# Fitting a minibinder to a carrier domain

The surface covered by the binder was a small hydrophobic patch, formed by leucine, valine and alanine side chains and bordered by loops and mostly acidic residues. It belongs to a carrier domain-containing protein from Actinomycetota.

Target sequence: MSNVLTDHTIKTLLVAVGADPAIETTDFDASFEDLDLDSLARAEFAARVREATGVDVEDRLDPTVTPSAVRRMVLDQLSTVDG

The starting design was a helical minibinder of 94 residues: SEEELRREAEEMLRLVKARRGKREELKRAIENPSSDQRSAFAVYERLERALDELSEEEVVEMLVRLFGKAKESDIERLLKALREIIREFERRAQ

Predicted structure:
């Protein structure tokens, strides 16, 4: 489903882990480090992504990853159906 | 240090339980929260919601799993931020 991680959902998850509620979609190209989201925030974000999508991205989240990249990872994983 | 992670999780749960239902008042005590304080509020909110659906032991296990995935220094910063929020809330209540 193409709407699994909409901009609204990504913002909701980012705010839920401590991001500034005023963030905009252009901030989705900033790294977790630039957004001041530390290892605890990244772990919580991954857990919430797993709850929302069924896809576990925790192993792939380092400080330089961006929310946009996470959405790509999830969409790629969901589109990998039968190999 | 799994025993330490459990103690930290139990401490956080204790702090949240003592102030259950006061999240908005705690937020009002801090005008311009730092990133650490925003993160502490986020975990606080998750714990409040979890207590509505899970036993206290299940909530502690959830926190231990979360804390086990993070750097210890980041957990220490979260707890420090939460204690700062509570201290400020209590000062304003006097």
């Amino acid at each position: 489903m193409s709407n699994v991680l909409t901009d609204h959902t990504i913002k909701t998850l980012l705010v839920a882990v401590g991001a500034d509620p005023a963030i905009e979609t252009t901030d989705f190209d900033a790294s977790f480090e630039d957004l001041d989201l530390d290892s605890l925030a990244r772990a919580e974000f991954a857990a919430r992504v797993r709850e929302a999508t069924g896809v576990d991205v925790e192993d792939r989240l380092d400080p330089t990853v961006t929310p946009s990249a996470v959405r790509r990872m999830v969409l790629d994983q969901l589109s990998t159906v039968d190999g | 240090s799994e025993e330490e992670l459990r103690r930290e999780a139990e401490e956080m749960l204790r702090l949240v339980k003592a102030r259950r239902g006061k999240r908005e008042e705690l937020k009002r005590a801090i005008e311009n929260p730092s990133s650490d304080q925003r993160s502490a509020f986020a975990v606080y909110e998750r714990l409040e919601r979890a207590l509505d659906e899970l036993s206290e032991e299940e909530v502690v296990e959830m926190l231990v799993r979360l804390f086990g995935k993070a750097k210890e220094s980041d957990i220490e910063r979260l707890l420090k931020a939460l204690r700062e929020i509570i201290r400020e809330f209590e000062r304003r209540a006097q």

All structures and outcomes below are model predictions, and none was checked by experiment. Each step mutated the best design so far. Residues belong to the binder unless marked as the target's.

## Step 1: Arg38 to Asp, Arg46 to His, Leu66 to Tyr, Lys71 to Arg

Arg38 hydrogen-bonded to the backbone of target Gly18, and Arg46 formed salt bridges with target Glu44 and Glu51. Leu66 lay against target Leu40, Ala43 and Glu44, while Lys71's backbone bonded to target Ser39.

Relative to the starting design, the mutations seemed to strongly disfavor complex formation. No reliable pose emerged, perhaps partly because Asp38 brought negative charge to an acidic surface. The starting design stayed.

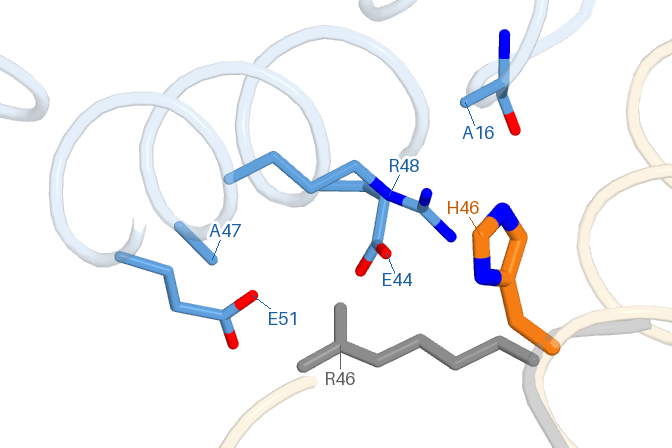
Arg46 to His, overlaid on the earlier pose near target Glu44, Arg48 and Glu51, with the old side chain gray, the new one orange and target residues blue. These views use one predicted model apiece and draw its polar contacts as dashes; the text counts only contacts that most of the models share.

## Step 2: Leu66 to Phe, Phe67 to Tyr, Ala70 to Tyr, Asp74 to Asn

Leu66, Phe67 and Ala70 all touched target Leu40. Asp74 hydrogen-bonded to the side chain and backbone of target Ser39.

Introducing these mutations was predicted to lower binding sharply, and the binder could not be placed with confidence. The added bulk may have crowded target Leu40.

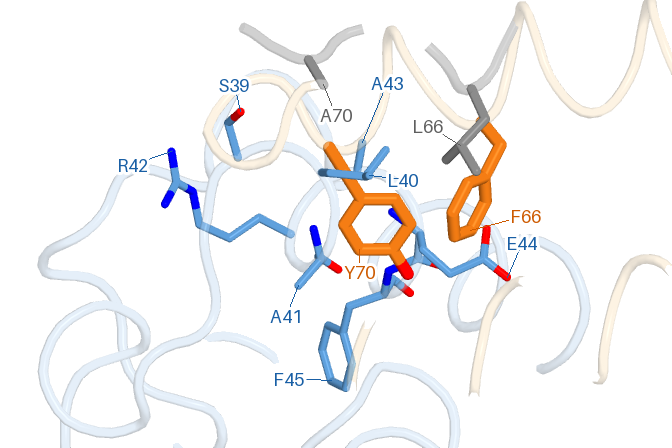
Leu66 to Phe and Ala70 to Tyr, overlaid on the earlier pose near target Ser39, Leu40 and Ala43.

## Step 3: Ser39 to Gln, Arg46 to Leu, Arg49 to Glu, Met62 to Arg

Ser39 grazed target Val17 and Gly18. Arg46 paired with two target glutamates but sat near the like-charged target Arg48. Arg49 and Met62 had no lasting contacts.

For this variant, we'd expect stronger binding than the starting design's, and it was carried forward. Gln39 hydrogen-bonded to the backbone of target Asp36, Leu46 only brushed the target, and Glu49 and Arg62 found no steady partner. The new bond, or less repulsion from target Arg48, may have outweighed the lost salt bridges.

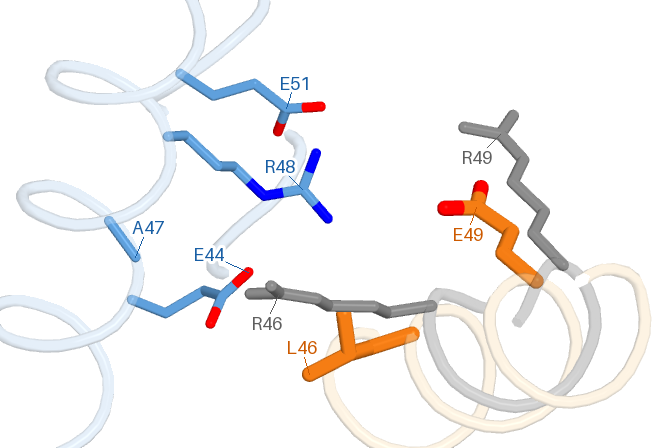
Arg46 to Leu and Arg49 to Glu, near target Glu44, Arg48 and Glu51.

## Step 4: Gln39 to Trp, Leu66 to Glu, Phe67 to Ile, Asp74 to Ile

Gln39 and Asp74 bonded to target Asp36 and Ser39, respectively, while Leu66 and Phe67 covered target Leu40.

Against the best design so far, complex formation seemed heavily disfavored, with no dependable pose. Glu66 would put a charge between a leucine and a glutamate, and an isoleucine side chain at 74 cannot hydrogen-bond.

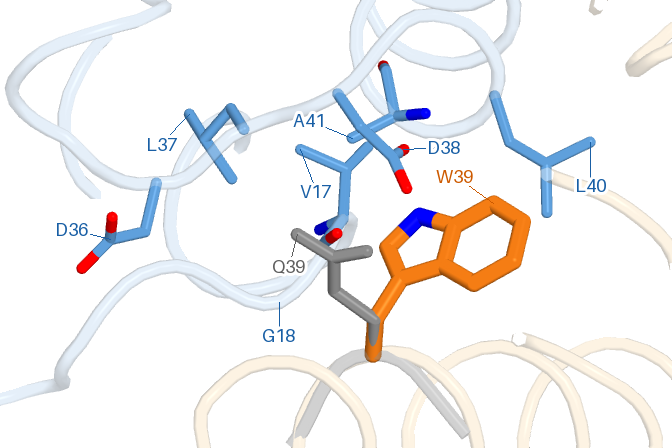
Gln39 to Trp, overlaid on the earlier pose near target Asp36, Asp38 and Leu40.

## Step 5: Arg38 to His, Ala42 to Leu, Leu46 to Tyr, Lys69 to Ala

Arg38 touched target Gly18 and Asp20, Ala42 met target Val17, and Leu46 made little contact. Lys69 formed a salt bridge with target Glu58.

These mutations were predicted to lower binding. Leu42 added contact with target Ala16, while Tyr46 and Arg62 bonded to target Glu51. However, His38 scarcely reached target Gly18 and Ala69 lost the salt bridge, losses that apparently mattered more.

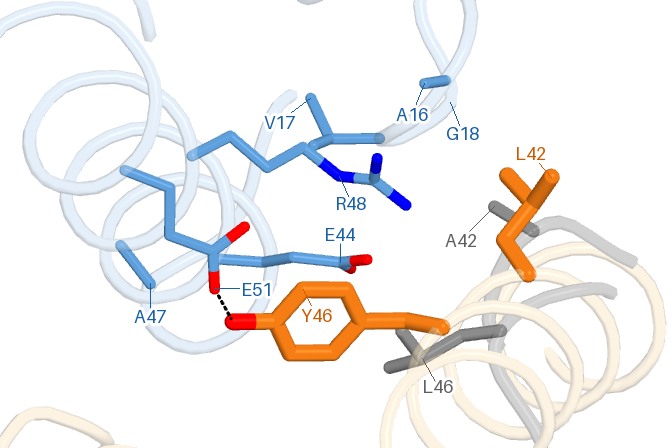
Ala42 to Leu and Leu46 to Tyr, near target Ala16, Val17, Arg48 and Glu51.

## Step 6: Gln39 to Ile, Leu46 to Arg, Leu66 to Arg, Lys69 to Arg

Gln39 bonded to target Asp36, and Leu46 skimmed target Glu44 and Arg48. Leu66 and Lys69 both rested on target Ala43.

We'd expect this variant to bind more weakly than the best design so far. The binder shifted: Arg46 paired with target Glu58 and Arg66 with target Glu44, while Arg77 lost target Asp38. The new salt bridges seemed a poor exchange for the original fit.

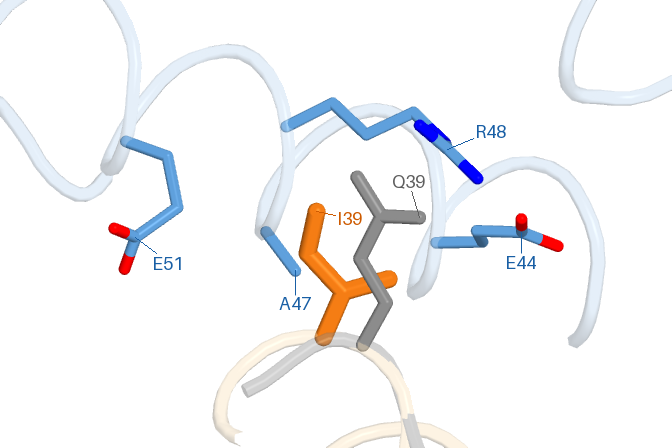
Gln39 to Ile near target Ala47, Arg48 and Glu51, with the old binder overlaid on the new pose.

## Step 7: Leu66 to Val, Lys69 to Gln, Lys71 to Arg, Leu78 to Phe

Leu66 and Leu78 contacted target Leu40, Lys69 paired with target Glu58, and Lys71's backbone bonded to target Ser39.

Compared with the best design so far, the set seemed to disfavor complex formation. Arg71 and Phe78 kept the old contacts, but the shorter Val66 no longer reached target Leu40 and the neutral Gln69 gave up the salt bridge. Either loss could explain the decline.

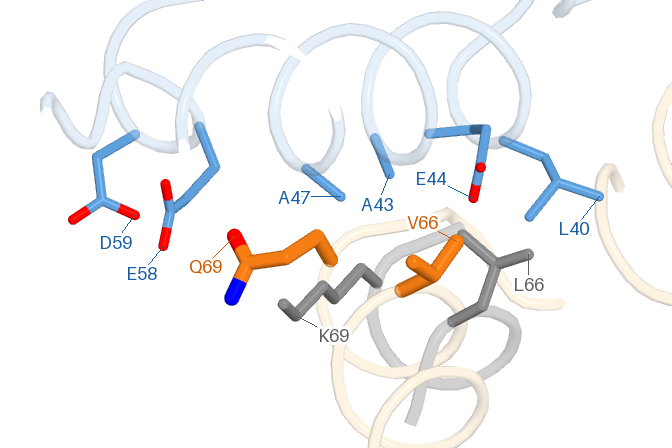
Leu66 to Val and Lys69 to Gln, near target Leu40, Ala43 and Glu58.

## Step 8: Arg38 to Met, Glu49 to Arg, Ala70 to His, Asp74 to Tyr

Arg38 bonded to target Gly18, Ala70 and Asp74 both met target Ser39, and Glu49 had no steady partner.

Introducing these mutations was predicted to cut binding severely, leaving the pose uncertain. Two rings may not have fitted beside target Ser39, and methionine lacks arginine's hydrogen-bond donors.

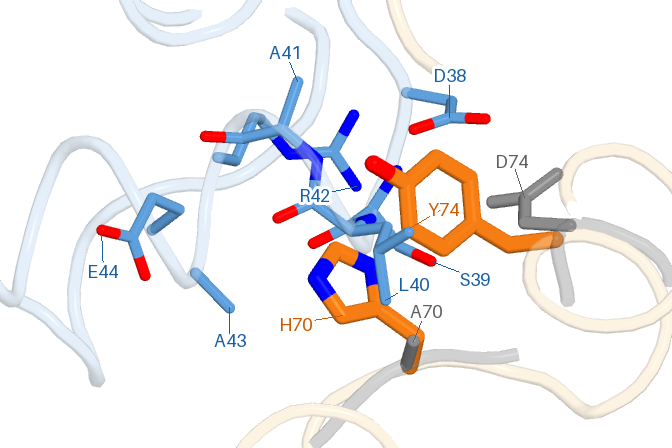
Asp74 to Tyr and Ala70 to His, overlaid on the earlier pose near target Asp38, Ser39 and Leu40.

## Step 9: Arg38 to Gln, Ala42 to Glu, Leu66 to Val, Phe67 to Val

Arg38 and Ala42 lay against target Gly18 and Val17, respectively. Leu66 and Phe67 shared target Leu40.

Here we'd expect far weaker binding than that of the best design so far, and no convincing pose appeared. Two valines probably left target Leu40 poorly covered, while Glu42 set a charge against a hydrophobic neighbor.

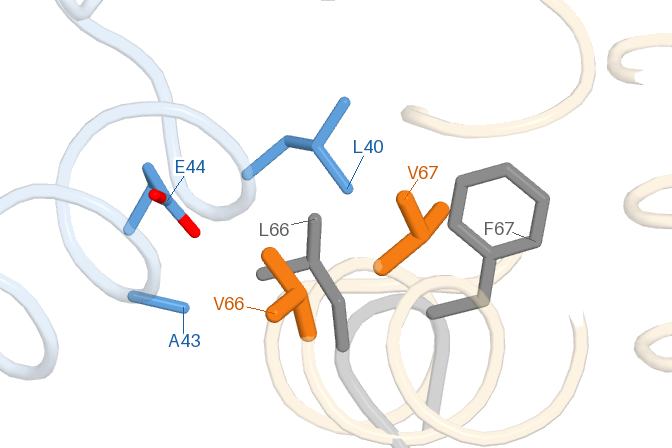
Leu66 to Val and Phe67 to Val, overlaid on the earlier pose near target Leu40, Ala43 and Glu44.

## Step 10: Arg14 to Glu, Ser35 to Ala, Ala50 to Leu, Ser73 to Glu

Ser35 rested against target Asp36. The other three made no persistent contact with the target.

Relative to the best design so far, these mutations seemed to favor complex formation, and all were kept. Ala35 still touched target Asp36 and the others remained out of contact, so their own contacts did not explain the gain. Elsewhere in this model, Glu49 paired with target Arg48, Arg62 paired with target Glu44, and Gln39 bonded to target Asp38 and touched target Leu40. Steadier binder helices are one possible cause.

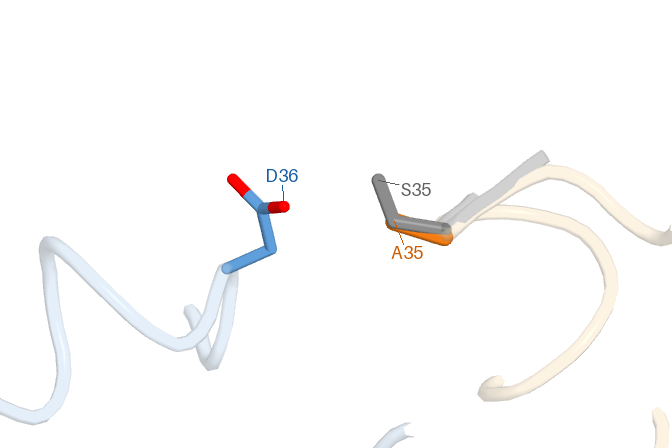
Ser35 to Ala beside target Asp36.

## Step 11: Arg38 to Asp, Arg62 to Met, Leu66 to Ala, Phe67 to Ile

Arg38 bonded to target Gly18, Arg62 paired with target Glu44, and Leu66 and Phe67 enclosed target Leu40.

The mutations were predicted to lower binding greatly, and no trustworthy pose was found. They removed two positive charges facing an acidic target and shrank the hydrophobic cluster, both plausible costs.

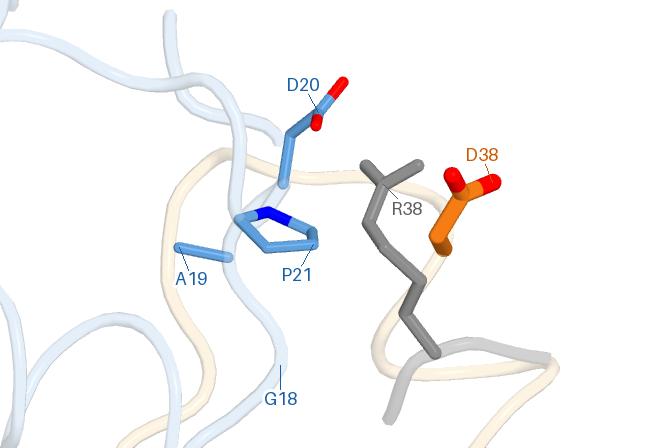
Arg38 to Asp, overlaid on the earlier pose near target Gly18 and Asp20.

## Step 12: Arg38 to Met, Leu46 to Arg, Lys69 to Leu, Asp74 to Trp

Arg38, Lys69 and Asp74 made polar contacts with target Gly18, Glu58 and Ser39, respectively. Leu46 hardly touched the target.

We'd expect much weaker binding than for the best design so far. The binder had no settled placement, possibly because three polar anchors had become largely hydrophobic at once.

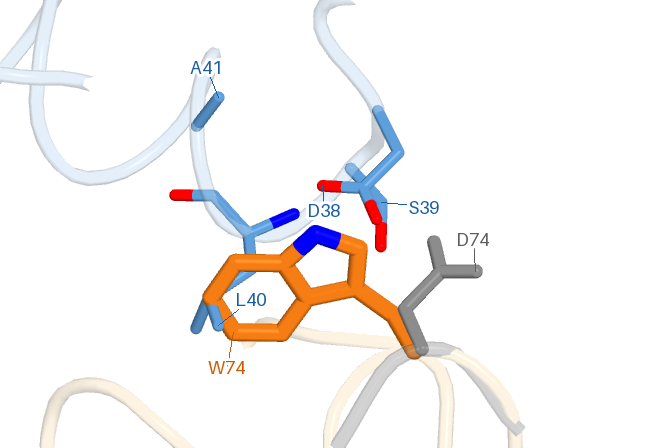
Asp74 to Trp, overlaid on the earlier pose near target Asp38 and Ser39.

## Step 13: Gln39 to Tyr, Arg62 to Leu, Ala70 to Gln, Asp74 to Tyr

Gln39 bonded to target Asp38, Arg62 paired with target Glu44, and Ala70 and Asp74 sat against target Ser39.

Next to the best design so far, this combination seemed to disfavor the complex strongly, giving no reliable pose. Three larger side chains may have crowded the stretch from target Asp38 to Leu40.

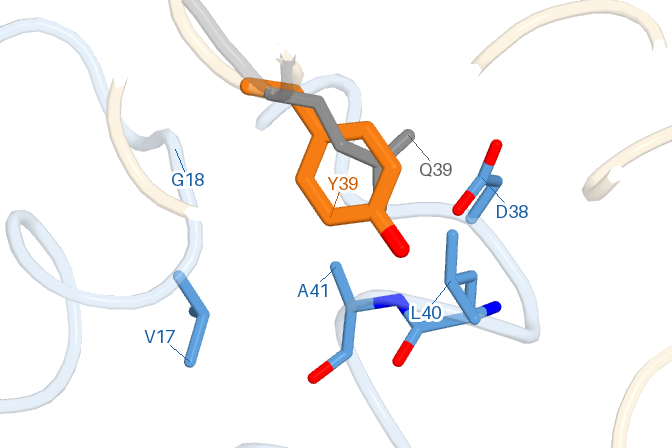
Gln39 to Tyr, overlaid on the earlier pose near target Asp38 and Leu40.

## Step 14: Asn32 to Gly, Gln39 to Ala, Leu46 to Arg, Lys71 to Asp

Asn32 had no steady contact and Leu46 very little. Gln39 met target Asp38 and Leu40, and Lys71's backbone bonded to target Ser39.

Introducing these mutations was predicted to reduce binding. Arg46 regained its salt bridges with target Glu44 and Glu51, along with its closeness to target Arg48. Asp71 kept the backbone bond and Gly32 stayed clear, but Ala39 lost glutamine's contacts. This was roughly step 3's trade in reverse, suggesting that Gln39 with Leu46 suited the surface better.

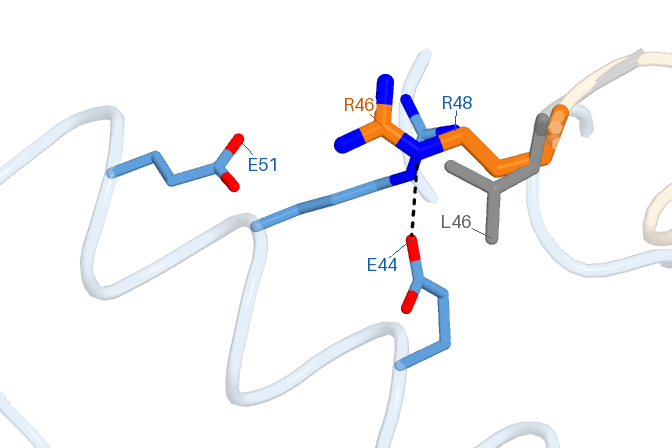
Leu46 to Arg, near target Glu44, Arg48 and Glu51.

## Step 15: Leu46 to Ala, Leu66 to Gln, Lys69 to Gln, Lys71 to Ala

Leu46 grazed the target and Leu66 sat on its hydrophobic patch. Lys69 and Lys71 held target Glu58 and Ser39, respectively.

For this variant, we'd expect binding far below that of the best design so far. The binder moved, bringing Ala46 onto target Ser39 and Leu40, while Gln66 bonded to target Val17 and Glu44. Gln69 and Ala71 lost contact. A polar residue at 66 and the missing salt bridge may have loosened the original arrangement.

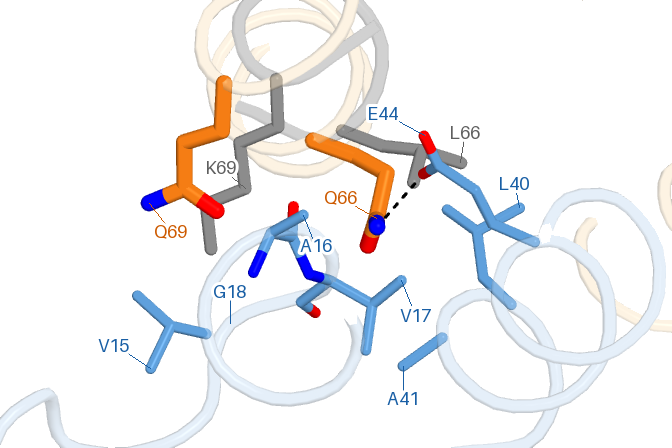
Leu66 to Gln and Lys69 to Gln near target Val17, Leu40 and Glu44, with the old binder overlaid on the new pose.

## Step 16: Leu46 to Glu, Leu66 to Val, Asp74 to Asn, Leu78 to Phe

Leu46 brushed target Glu44, Leu66 and Leu78 touched target Leu40, and Asp74 bonded to target Ser39.

Relative to the best design so far, complex formation seemed greatly disfavored, with no credible pose. Val66 and Phe78 had allowed a pose in step 7, which casts some suspicion on Glu46 and Asn74. Glu46 could repel target Glu44, and asparagine accepts hydrogen bonds less strongly than aspartate.

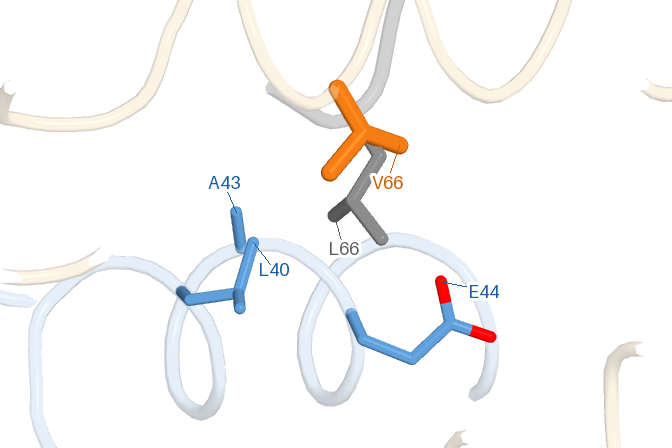
Leu66 to Val, overlaid on the earlier pose near target Leu40, Ala43 and Glu44.

## Step 17: Arg38 to Gln, Leu46 to Glu, Leu66 to Lys, Arg77 to Glu

Arg38 bonded to target Gly18, Leu46 skimmed target Glu44, Leu66 covered target Leu40, and Arg77 formed a salt bridge with target Asp38.

These mutations were predicted to lower binding steeply, and the pose was unresolved. Both new glutamates would face target acids, while Lys66 would bring charge into the hydrophobic patch.

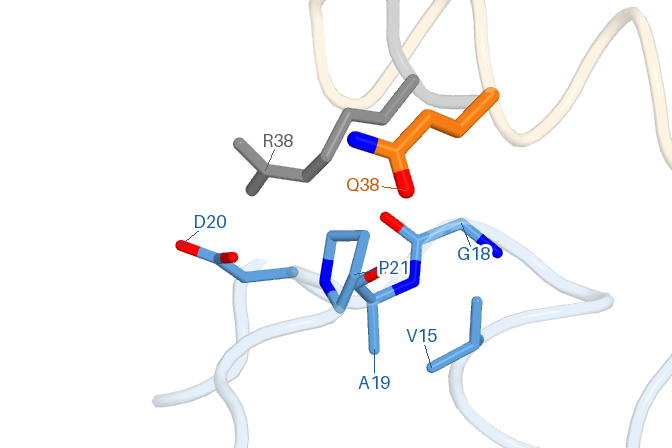
Arg38 to Gln, near target Gly18 and Asp20.

## Step 18: Ala42 to Val, Glu49 to Lys, Arg62 to Leu, Leu66 to Met

Ala42 and Leu66 touched target Val17 and Leu40, respectively. Glu49 paired with target Arg48, and Arg62 with target Glu44.

We'd expect this variant to bind far more weakly than the best design so far, and it had no dependable placement. The changes at 42 and 66 were chemically mild, so removing two salt bridges and putting lysine near target Arg48 may have mattered more.

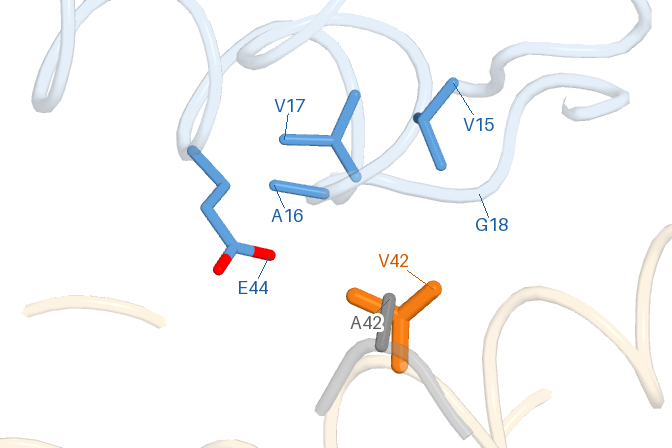
Ala42 to Val, near target Ala16, Val17 and Gly18.

## Step 19: Leu46 to Tyr, Leu66 to Arg, Lys71 to Thr, Asp74 to Lys

Leu46 made only glancing contact, Leu66 lay on target Leu40, and Lys71 and Asp74 both bonded to target Ser39.

Compared with the best design so far, the set seemed to strongly disfavor complex formation, and no firm pose emerged. Lys74 might attract target Asp38, but it cannot accept hydrogen bonds as aspartate did, and Arg66 probably fitted the hydrophobic patch poorly.

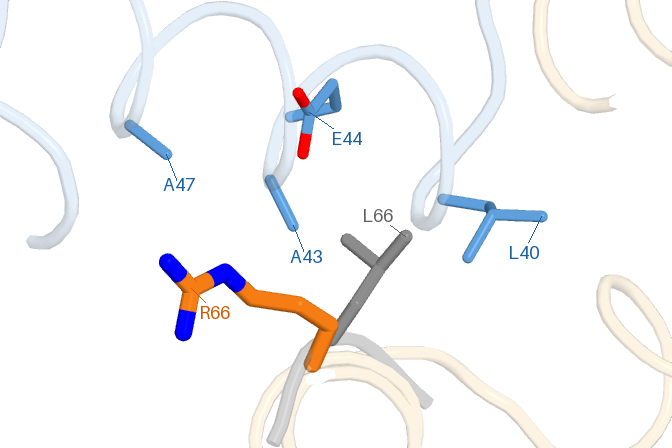
Leu66 to Arg, overlaid on the earlier pose near target Leu40, Ala43 and Glu44.

## The final design

The best design overall came from step 10 and carried the mutations of steps 3 and 10. It was predicted to bind far better than the starting design, with a confidently modelled interface.

Final sequence: SEEELRREAEEMLELVKARRGKREELKRAIENPSADQRQAFAVYELLEELLDELSEEEVVERLVRLFGKAKEEDIERLLKALREIIREFERRAQ

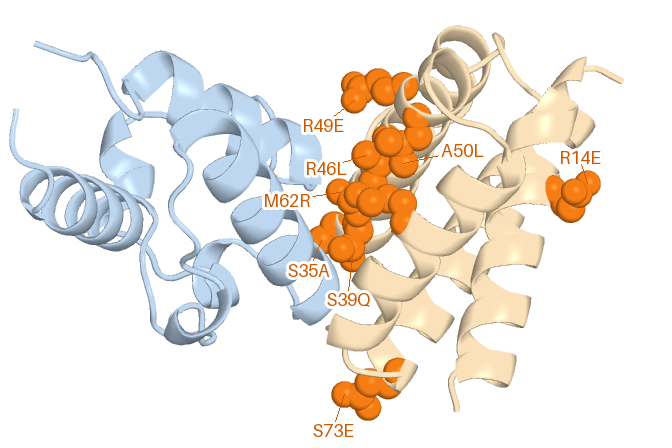
The final complex, with the target pale blue, the binder pale orange and side chains that differ from the start as orange spheres.

## What this target wants from a binder

The predictions favored a close hydrophobic fit around target Leu40, supplied by Leu66, Phe67, Ala70 and Leu78, with a small Ala42 against target Val17. Beside that cluster, they favored Asp74 bonding to target Ser39, despite the nearby target Asp38, together with the backbone of residue 71. Every variant that replaced Leu66 fared worse, and every one that replaced Asp74 lost a reliable pose.

At the rim, the predictions favored Arg38 against the backbone of target Gly18, and Gln39 reaching target Asp38. They also favored complementary charges: Arg62, Lys69 and Arg77 opposite target Glu44, Glu58 and Asp38, respectively, and Glu49 opposite target Arg48. The favored designs had a neutral leucine at 46, where the target presents both charges.

The predictions argued against polar, charged or differently sized residues at 66, bulk at 70 and 74, and new acids facing the target's acids. Extra salt bridges did not rescue variants that gave up established contacts. Because mutations always came in groups, each single-position preference remains an inference.